Mutations in a minibinder against FlgN

A lone phenylalanine sat among the leucines, valines and arginines of the mostly helical site on the target, the flagellar protein FlgN from Gemmatimonadaceae. The binder was a 72-residue miniprotein with two helices. All structures were computed, as was every judgment of whether a mutation helped, hurt or preserved binding; nothing was measured.

Target sequence: MLEALYDALFSERRLLDDLIAQMRRQRTAVGADDIDSVDESTFATHRILATLGQARQRRRQLNVLLGGSEECTLRELEELLGDRVDERLRDARLRLQQAADVLTREVGMNRKLLREALSNTNQHVRTLSGGAAMSATYASEGVLPTTPAGSRGVLVNRTV

Starting binder: DDRKELEEKFEKAMDRDFRIIRKAIRKHKDKDSDDPDDELDHAEDFKPLLRFLLKLLDFLEEIVKYNFDDWD

Backbone model:
């Protein structure tokens, strides 16, 4: 039973490491405007999350088998197990917590990048829409391109 | 109600959103991005993807808090 708990913690840690890798992949893909890589990292993240849900369900079942509640925390479970907790199990818990901390930081980094990208995209869209209007404005200003005085207008309308 | 049941309902809604946005990504990839008019459409299609990715990050953060916030 303690071996099964160790295996569950190890598996969950591996899944968090995989999510960390996908967060780094997402960040690179968004920064490079690489839509294929965004799609791939999104799909991989989705699959890892589904597997993590199954791993969580397994740990809830193990919690009950070990005498705790389904929602028992690892701290509570270690307190329940007492002297049966060996160094390998403590190390597995520590590594899992470390992976969770790293993932939290990676998520924060990606959130900042995505918010900046969304802001830039919003401004790019306004520029493209405003650029059409500015192009029309610049066309109006070109009414007197041969005028010696440097006053400028932009010609309205490019009729096709 | 049950924490487990709530998570299952959320995962199903997430699965639907993943399918929708992946379909939108594939449609976006099929467009010619060299045309300036396509560039504006490309930018408008990209915004829903970015918003979805932010939602995904919120979900990830919640999962970590729920499952792995065991320690002081």
């Amino acid at each position: 039973m303690l071996e099964a708990l160790y295996d569950a913690l190890f598996s969950e840690r591996r899944l968090l490491d995989d999510l960390i890798a996908q967060m780094r992949r997402q960040r690179t893909a968004v920064g490079a405007d690489d839509i294929d890589s965004v799609d791939e990292s999104t799909f991989a993240t989705h699959r890892i999350l589904a597997t993590l849900g199954q791993a969580r369900q397994r740990r809830r079942q193990l919690n009950v088998l070990l005498g705790g509640s389904e929602e028992c925390t690892l701290r509570e479970l270690e307190e329940l197990l007492g002297d049966r907790v060996d160094e390998r199990l403590r190390d597995a818990r520590l590594r899992l917590q470390q992976a969770a901390d790293v993932l939290t930081r990676e998520v924060g980094m990606n959130r900042k990048l995505l918010r900046e990208a969304l802001s830039n995209t919003n401004q790019h869209v306004r520029t493209l829409s405003g650029g059409a209007a500015m192009s029309a404005t610049y066309a109006s200003e070109g009414v007197l391109p041969t005028t010696p005085a440097g006053s400028r207008g932009v010609l309205v309308n490019r009729t096709v | 109600d049950d924490r487990k049941e709530l998570e299952e309902k959320f995962e199903k809604a997430m699965d639907r959103d993943f399918r929708i946005i992946r379909k939108a990504i594939r449609k976006h990839k099929d467009k010619d991005s060299d045309d300036p008019d396509d560039e504006l459409d490309h930018a408008e299609d990209f915004k829903p993807l970015l918003r979805f990715l932010l939602k995904l990050l919120d979900f990830l953060e919640e999962i970590v808090k729920y499952n792995f916030d065991d320690w002081d």

Each round put one mutation into the working design, meaning the best so far, and compared the two.

The first round tried K47A in the binder's second helix, where Lys47 lay against the target's Leu118 and Thr121 and hydrogen-bonded to Asn122. The model said the interface stayed intact, and the working design was unchanged. Alanine only grazed those residues, but the binder's Arg51 reached Leu118, perhaps making up for the loss.

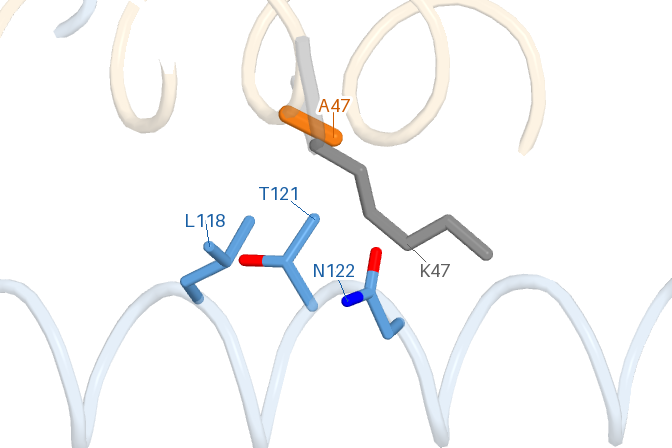
K47A beside target Leu118, Thr121 and Asn122, with the old side chain gray, the new one orange and target residues blue. Only one of the repeated predictions is pictured each time, with dashes for its possible hydrogen bonds; the discussion ignores those that don't recur across predictions.

L49F enlarged a second-helix leucine that touched the target's Val38. With L49F, the predicted association seemed to hold, and leucine stayed. The ring met the same valine, so the extra bulk apparently found little more to cover.

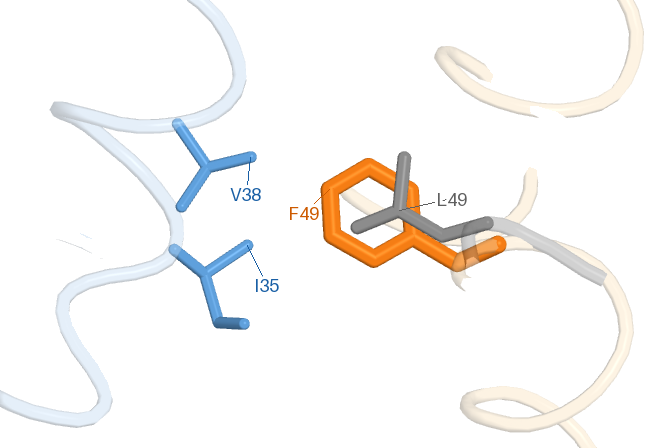
L49F with target Ile35 and Val38.

D70P came near the end of the second helix, where Asp70 rested on the target's Thr73 and Leu74 and hydrogen-bonded to the Leu74 backbone. Predicted binding stayed put, and the mutation was set aside. Proline made no lasting contact, suggesting that the aspartate's interactions were worth little overall.

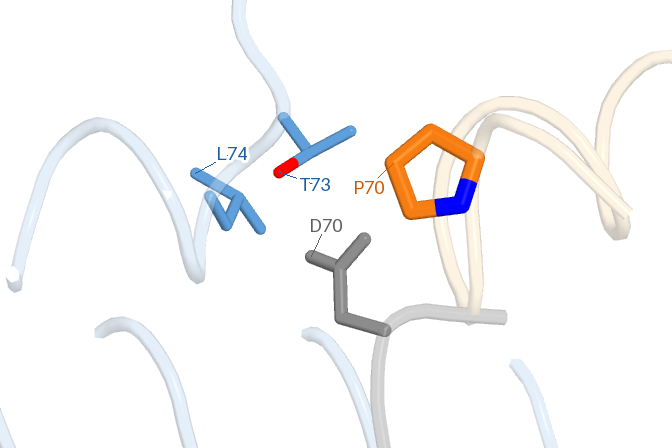
D70P with target Thr73 and Leu74, the old binder overlaid on the new pose.

K4L replaced a first-helix lysine that only brushed the target's Gln57 and Arg60. Here, modelled binding stayed where it was, and lysine remained. Leucine was just as marginal, probably because this position was too peripheral to bury it.

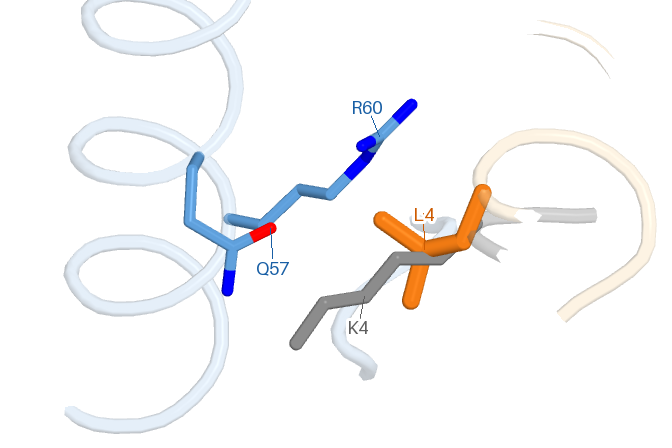
K4L with target Gln57 and Arg60.

H28F changed a first-helix histidine lying against the target's Ile35. The computed call was better, and H28F entered the working design. Phenylalanine kept the same partner, and its nonpolar ring plausibly suited isoleucine more than a polar imidazole did. Along the same helix, the binder's Met14 and Phe18 gained contact with the target's Leu49, and Phe18 with Thr45 too.

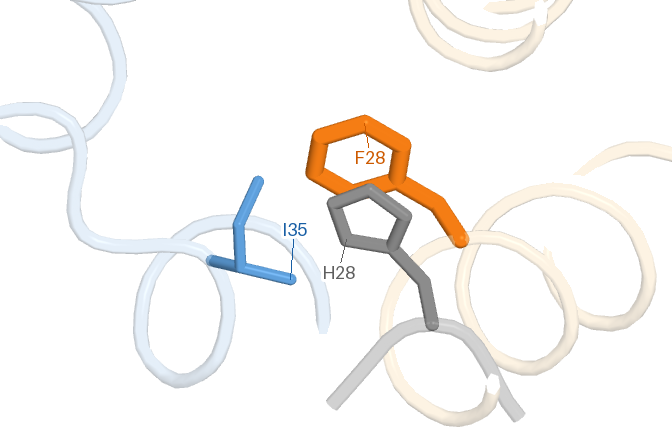
H28F with target Ile35.

L60F altered a second-helix leucine nestled among the target's Leu19, Met23, Thr45, Leu49 and Val107. Relative to the working design, predicted affinity was neither raised nor lowered, so leucine was retained. Phenylalanine kept these partners except Leu49. The hydrophobic patch seemed to accept a ring without rewarding it.

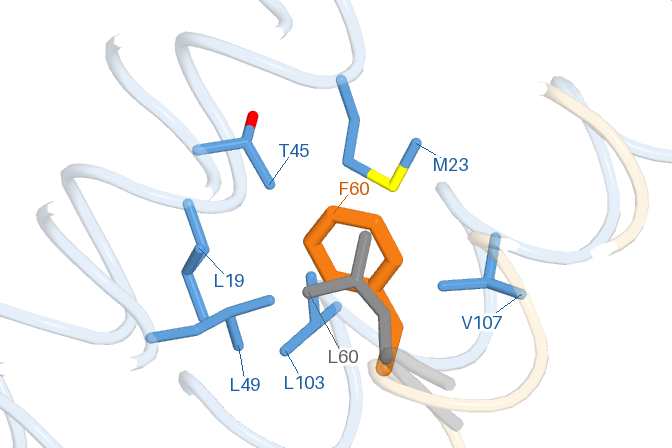
L60F with target Leu19, Met23, Thr45, Leu49, Leu103 and Val107.

L40M was made early in the second helix, where Leu40 sat against the target's Val125 and Leu128. The model said it weakened the interface, and it was dropped. Methionine touched Ser129 instead, and the binder's neighboring Glu39 lost Leu128. The branched leucine probably covered that hydrophobic pair better than a slender, flexible chain could.

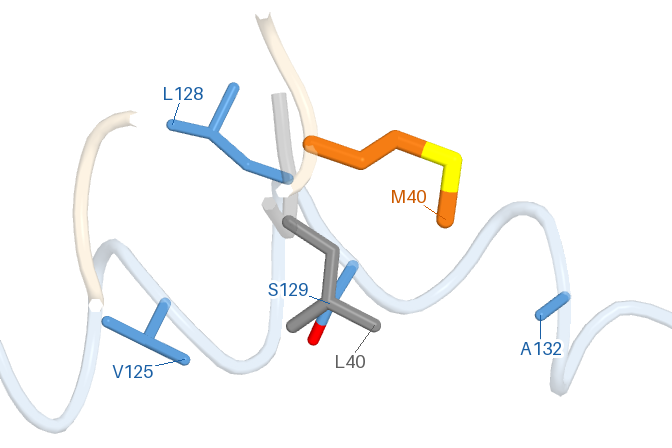
L40M with target Val125, Leu128, Ser129 and Ala132.

E39A shortened that neighboring glutamate, which leaned on the target's Leu128. With E39A, the computed association appeared to hold, and the working design stood. Alanine hardly reached Leu128, so this contact looked dispensable while the binder's Leu40 was in place.

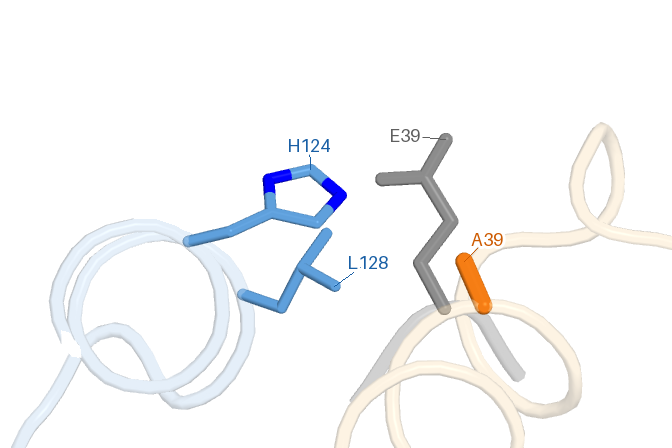
E39A with target His124 and Leu128.

D72N removed the side-chain charge of the binder's terminal residue, which had no stable contact with the target. Predicted binding went up, and D72N was carried forward alongside H28F. Asn72 hydrogen-bonded to the target's Gln97 and, through its backbone, to Arg93, while the binder's Trp71 gained a hydrogen bond to the target's Glu12. The amide, which can donate as well as accept hydrogen bonds, may have helped settle the whole tail.

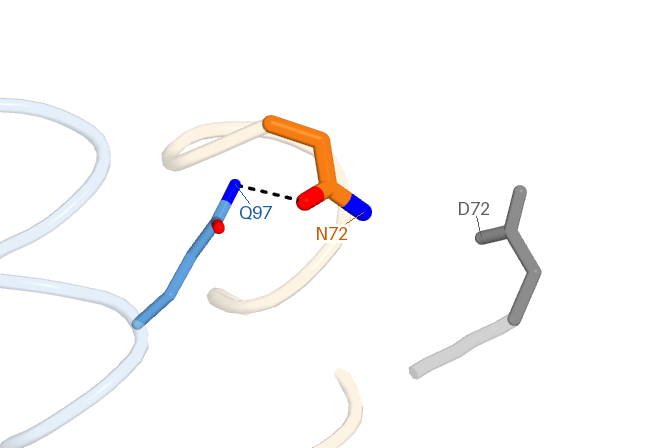
D72N with target Gln97, the old binder overlaid on the new pose.

L56Y put an aromatic side chain in the second helix, where Leu56 touched the target's Thr42. Modelled binding remained where it was, and the mutation was not kept. Tyrosine reached the target's Thr45 and Leu49, but the binder's Phe18 lost both, so one ring seemed merely to take over from another.

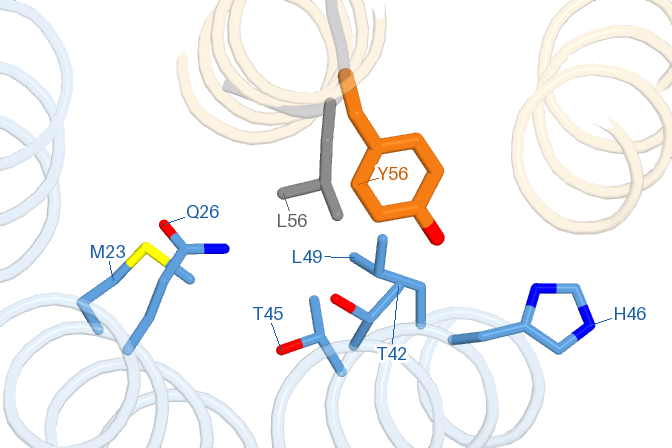
L56Y with target Met23, Gln26, Thr42, Thr45, His46 and Leu49.

F18Y added a hydroxyl to Phe18, whose ring spanned the target's Thr42, Thr45, His46 and Leu49 from the first helix. The predicted call was worse, and phenylalanine stayed. Tyrosine kept only Thr42 and turned to the target's Phe43, while the binder's Met14 lost hold of the target's Leu49. The hydroxyl was probably hard to accommodate in the original spot, pushing the ring away.

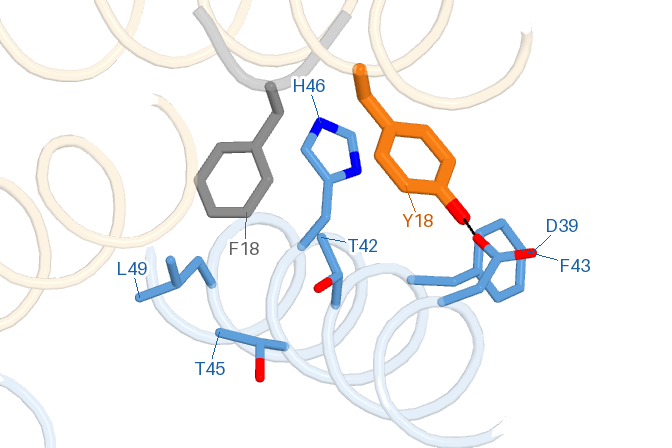
F18Y with target Asp39, Thr42, Phe43, Thr45, His46 and Leu49.

R3N changed an arginine at the start of the first helix that touched the target's Glu71 but also lay near the like charge of its Arg60. Predicted affinity was neither higher nor lower than that of the working design, which kept arginine. Asparagine hydrogen-bonded to Glu71, and shedding the repulsion may have offset giving up an opposite charge next to the glutamate.

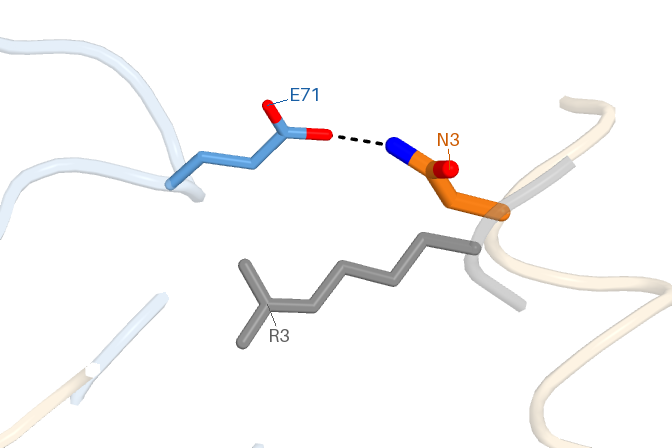
R3N with target Glu71, the old binder overlaid on the new pose.

D70E lengthened the binder's Asp70, by then held only by a backbone-to-backbone hydrogen bond with the target's Leu74. The model said the interface was preserved, and the mutation was left out. Glutamate kept that bond and formed salt bridges with the target's Arg59 and Arg60, but the binder's Asn67 lost its hydrogen bond to Arg56. That loss, or the cost of stripping water from charges, may have cancelled the benefit.

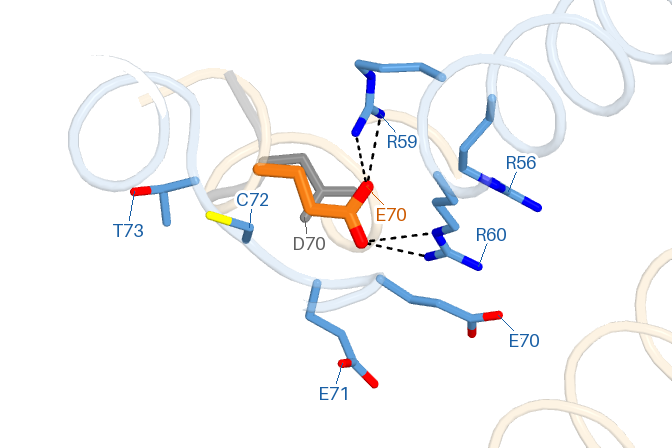
D70E with target Arg56, Arg59, Arg60, Glu70, Glu71, Cys72 and Thr73.

D70S shortened the same aspartate, with its backbone link to the target's Leu74. With D70S, the predicted association seemed to improve, and serine joined the working design. It gave up Leu74, hydrogen-bonded to the target's Arg56 and made a backbone hydrogen bond to Arg59. Since neither proline nor glutamate had helped, the likely advantage was a small hydrogen-bonding side chain that fitted close to these arginines.

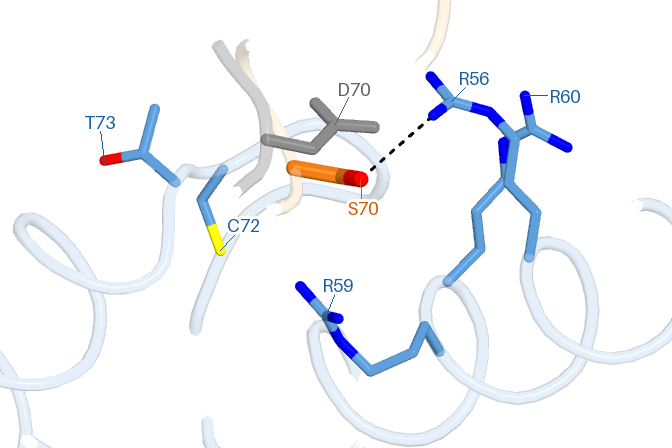
D70S with target Arg56, Arg59, Arg60, Cys72 and Thr73.

W71Y replaced the tryptophan ending the second helix, which now hydrogen-bonded to the target's Glu12 and lay among Leu16, Leu52, Leu96 and Ala100. Computed binding stayed put, and tryptophan was kept. Tyrosine retained Glu12, Leu16 and Leu96, touched Arg59 and Leu74, and made backbone hydrogen bonds to Arg93 and Gln97. The binder's Asn67 and Ser70 lost their hydrogen bonds to the arginines, however, so the rearrangement looked like an even trade.

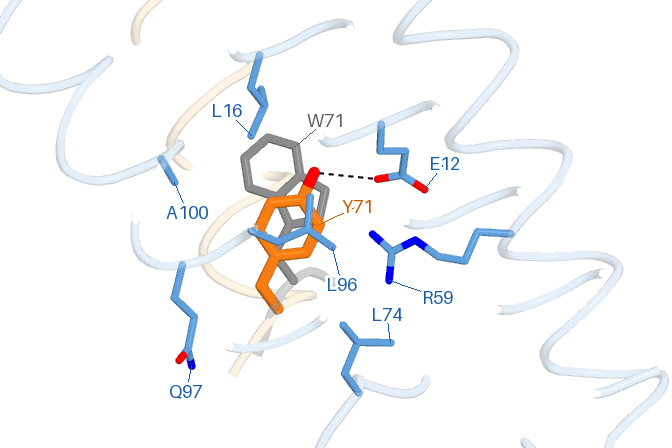
W71Y with target Glu12, Leu16, Arg59, Leu74, Leu96, Gln97 and Ala100.

D2T changed a first-helix aspartate with no persistent target contact. Predicted binding stayed where it was, and aspartate remained. Threonine found no partner either, which probably explained the indifference.

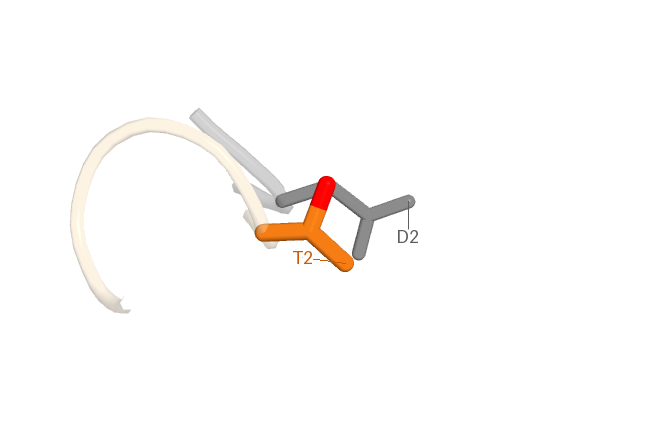
D2T, with no target residue near enough to draw.

The best design overall carried H28F, D72N and D70S. Its predicted binding was far better than that of the starting design, and its interface was modelled with confidence.

Final binder: DDRKELEEKFEKAMDRDFRIIRKAIRKFKDKDSDDPDDELDHAEDFKPLLRFLLKLLDFLEEIVKYNFDSWN

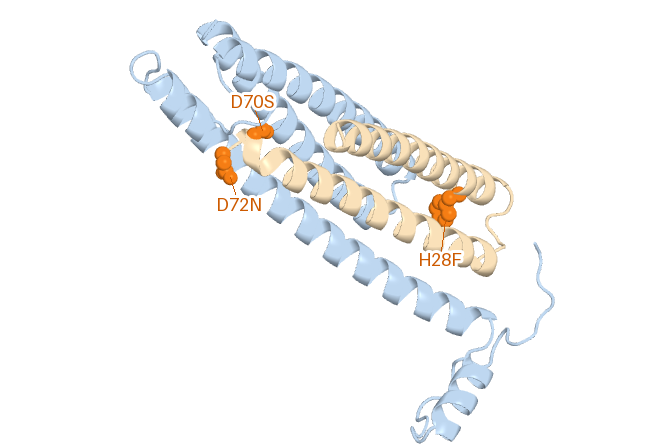
The final complex, with the target pale blue, the binder pale orange and side chains that differ from the start as orange spheres.

The predictions favored a long hydrophobic face with polar contacts along its edges and tail. On the binder, that meant phenylalanine at 18 over the target's Thr42, Thr45, His46 and Leu49, a nonpolar ring at 28 against Ile35, and leucine at 40 against Val125 and Leu128. Position 60 took leucine or phenylalanine near the target's Leu19, Met23 and Val107. The binder's Leu50, Leu53, Leu54 and Leu57 covered the target's stretch from Val107 to Leu118, and salt bridges joined binder Arg22 to Asp39, Lys29 to Asp36, and Asp58 and Glu61 to Arg111, though none of these was varied.

At the tail, the predictions preferred neutral hydrogen-bonding residues to aspartates: serine at 70 for the target's Arg56 and Arg59, and asparagine at 72 for Gln97. Between them, position 71 accepted either tryptophan or tyrosine, each an aromatic able to donate a hydrogen bond to Glu12. The substitutions to avoid were tyrosine at 18 and methionine at 40, while larger rings at 49, 56 and 60 and extra salt bridges from 70 brought no predicted gain.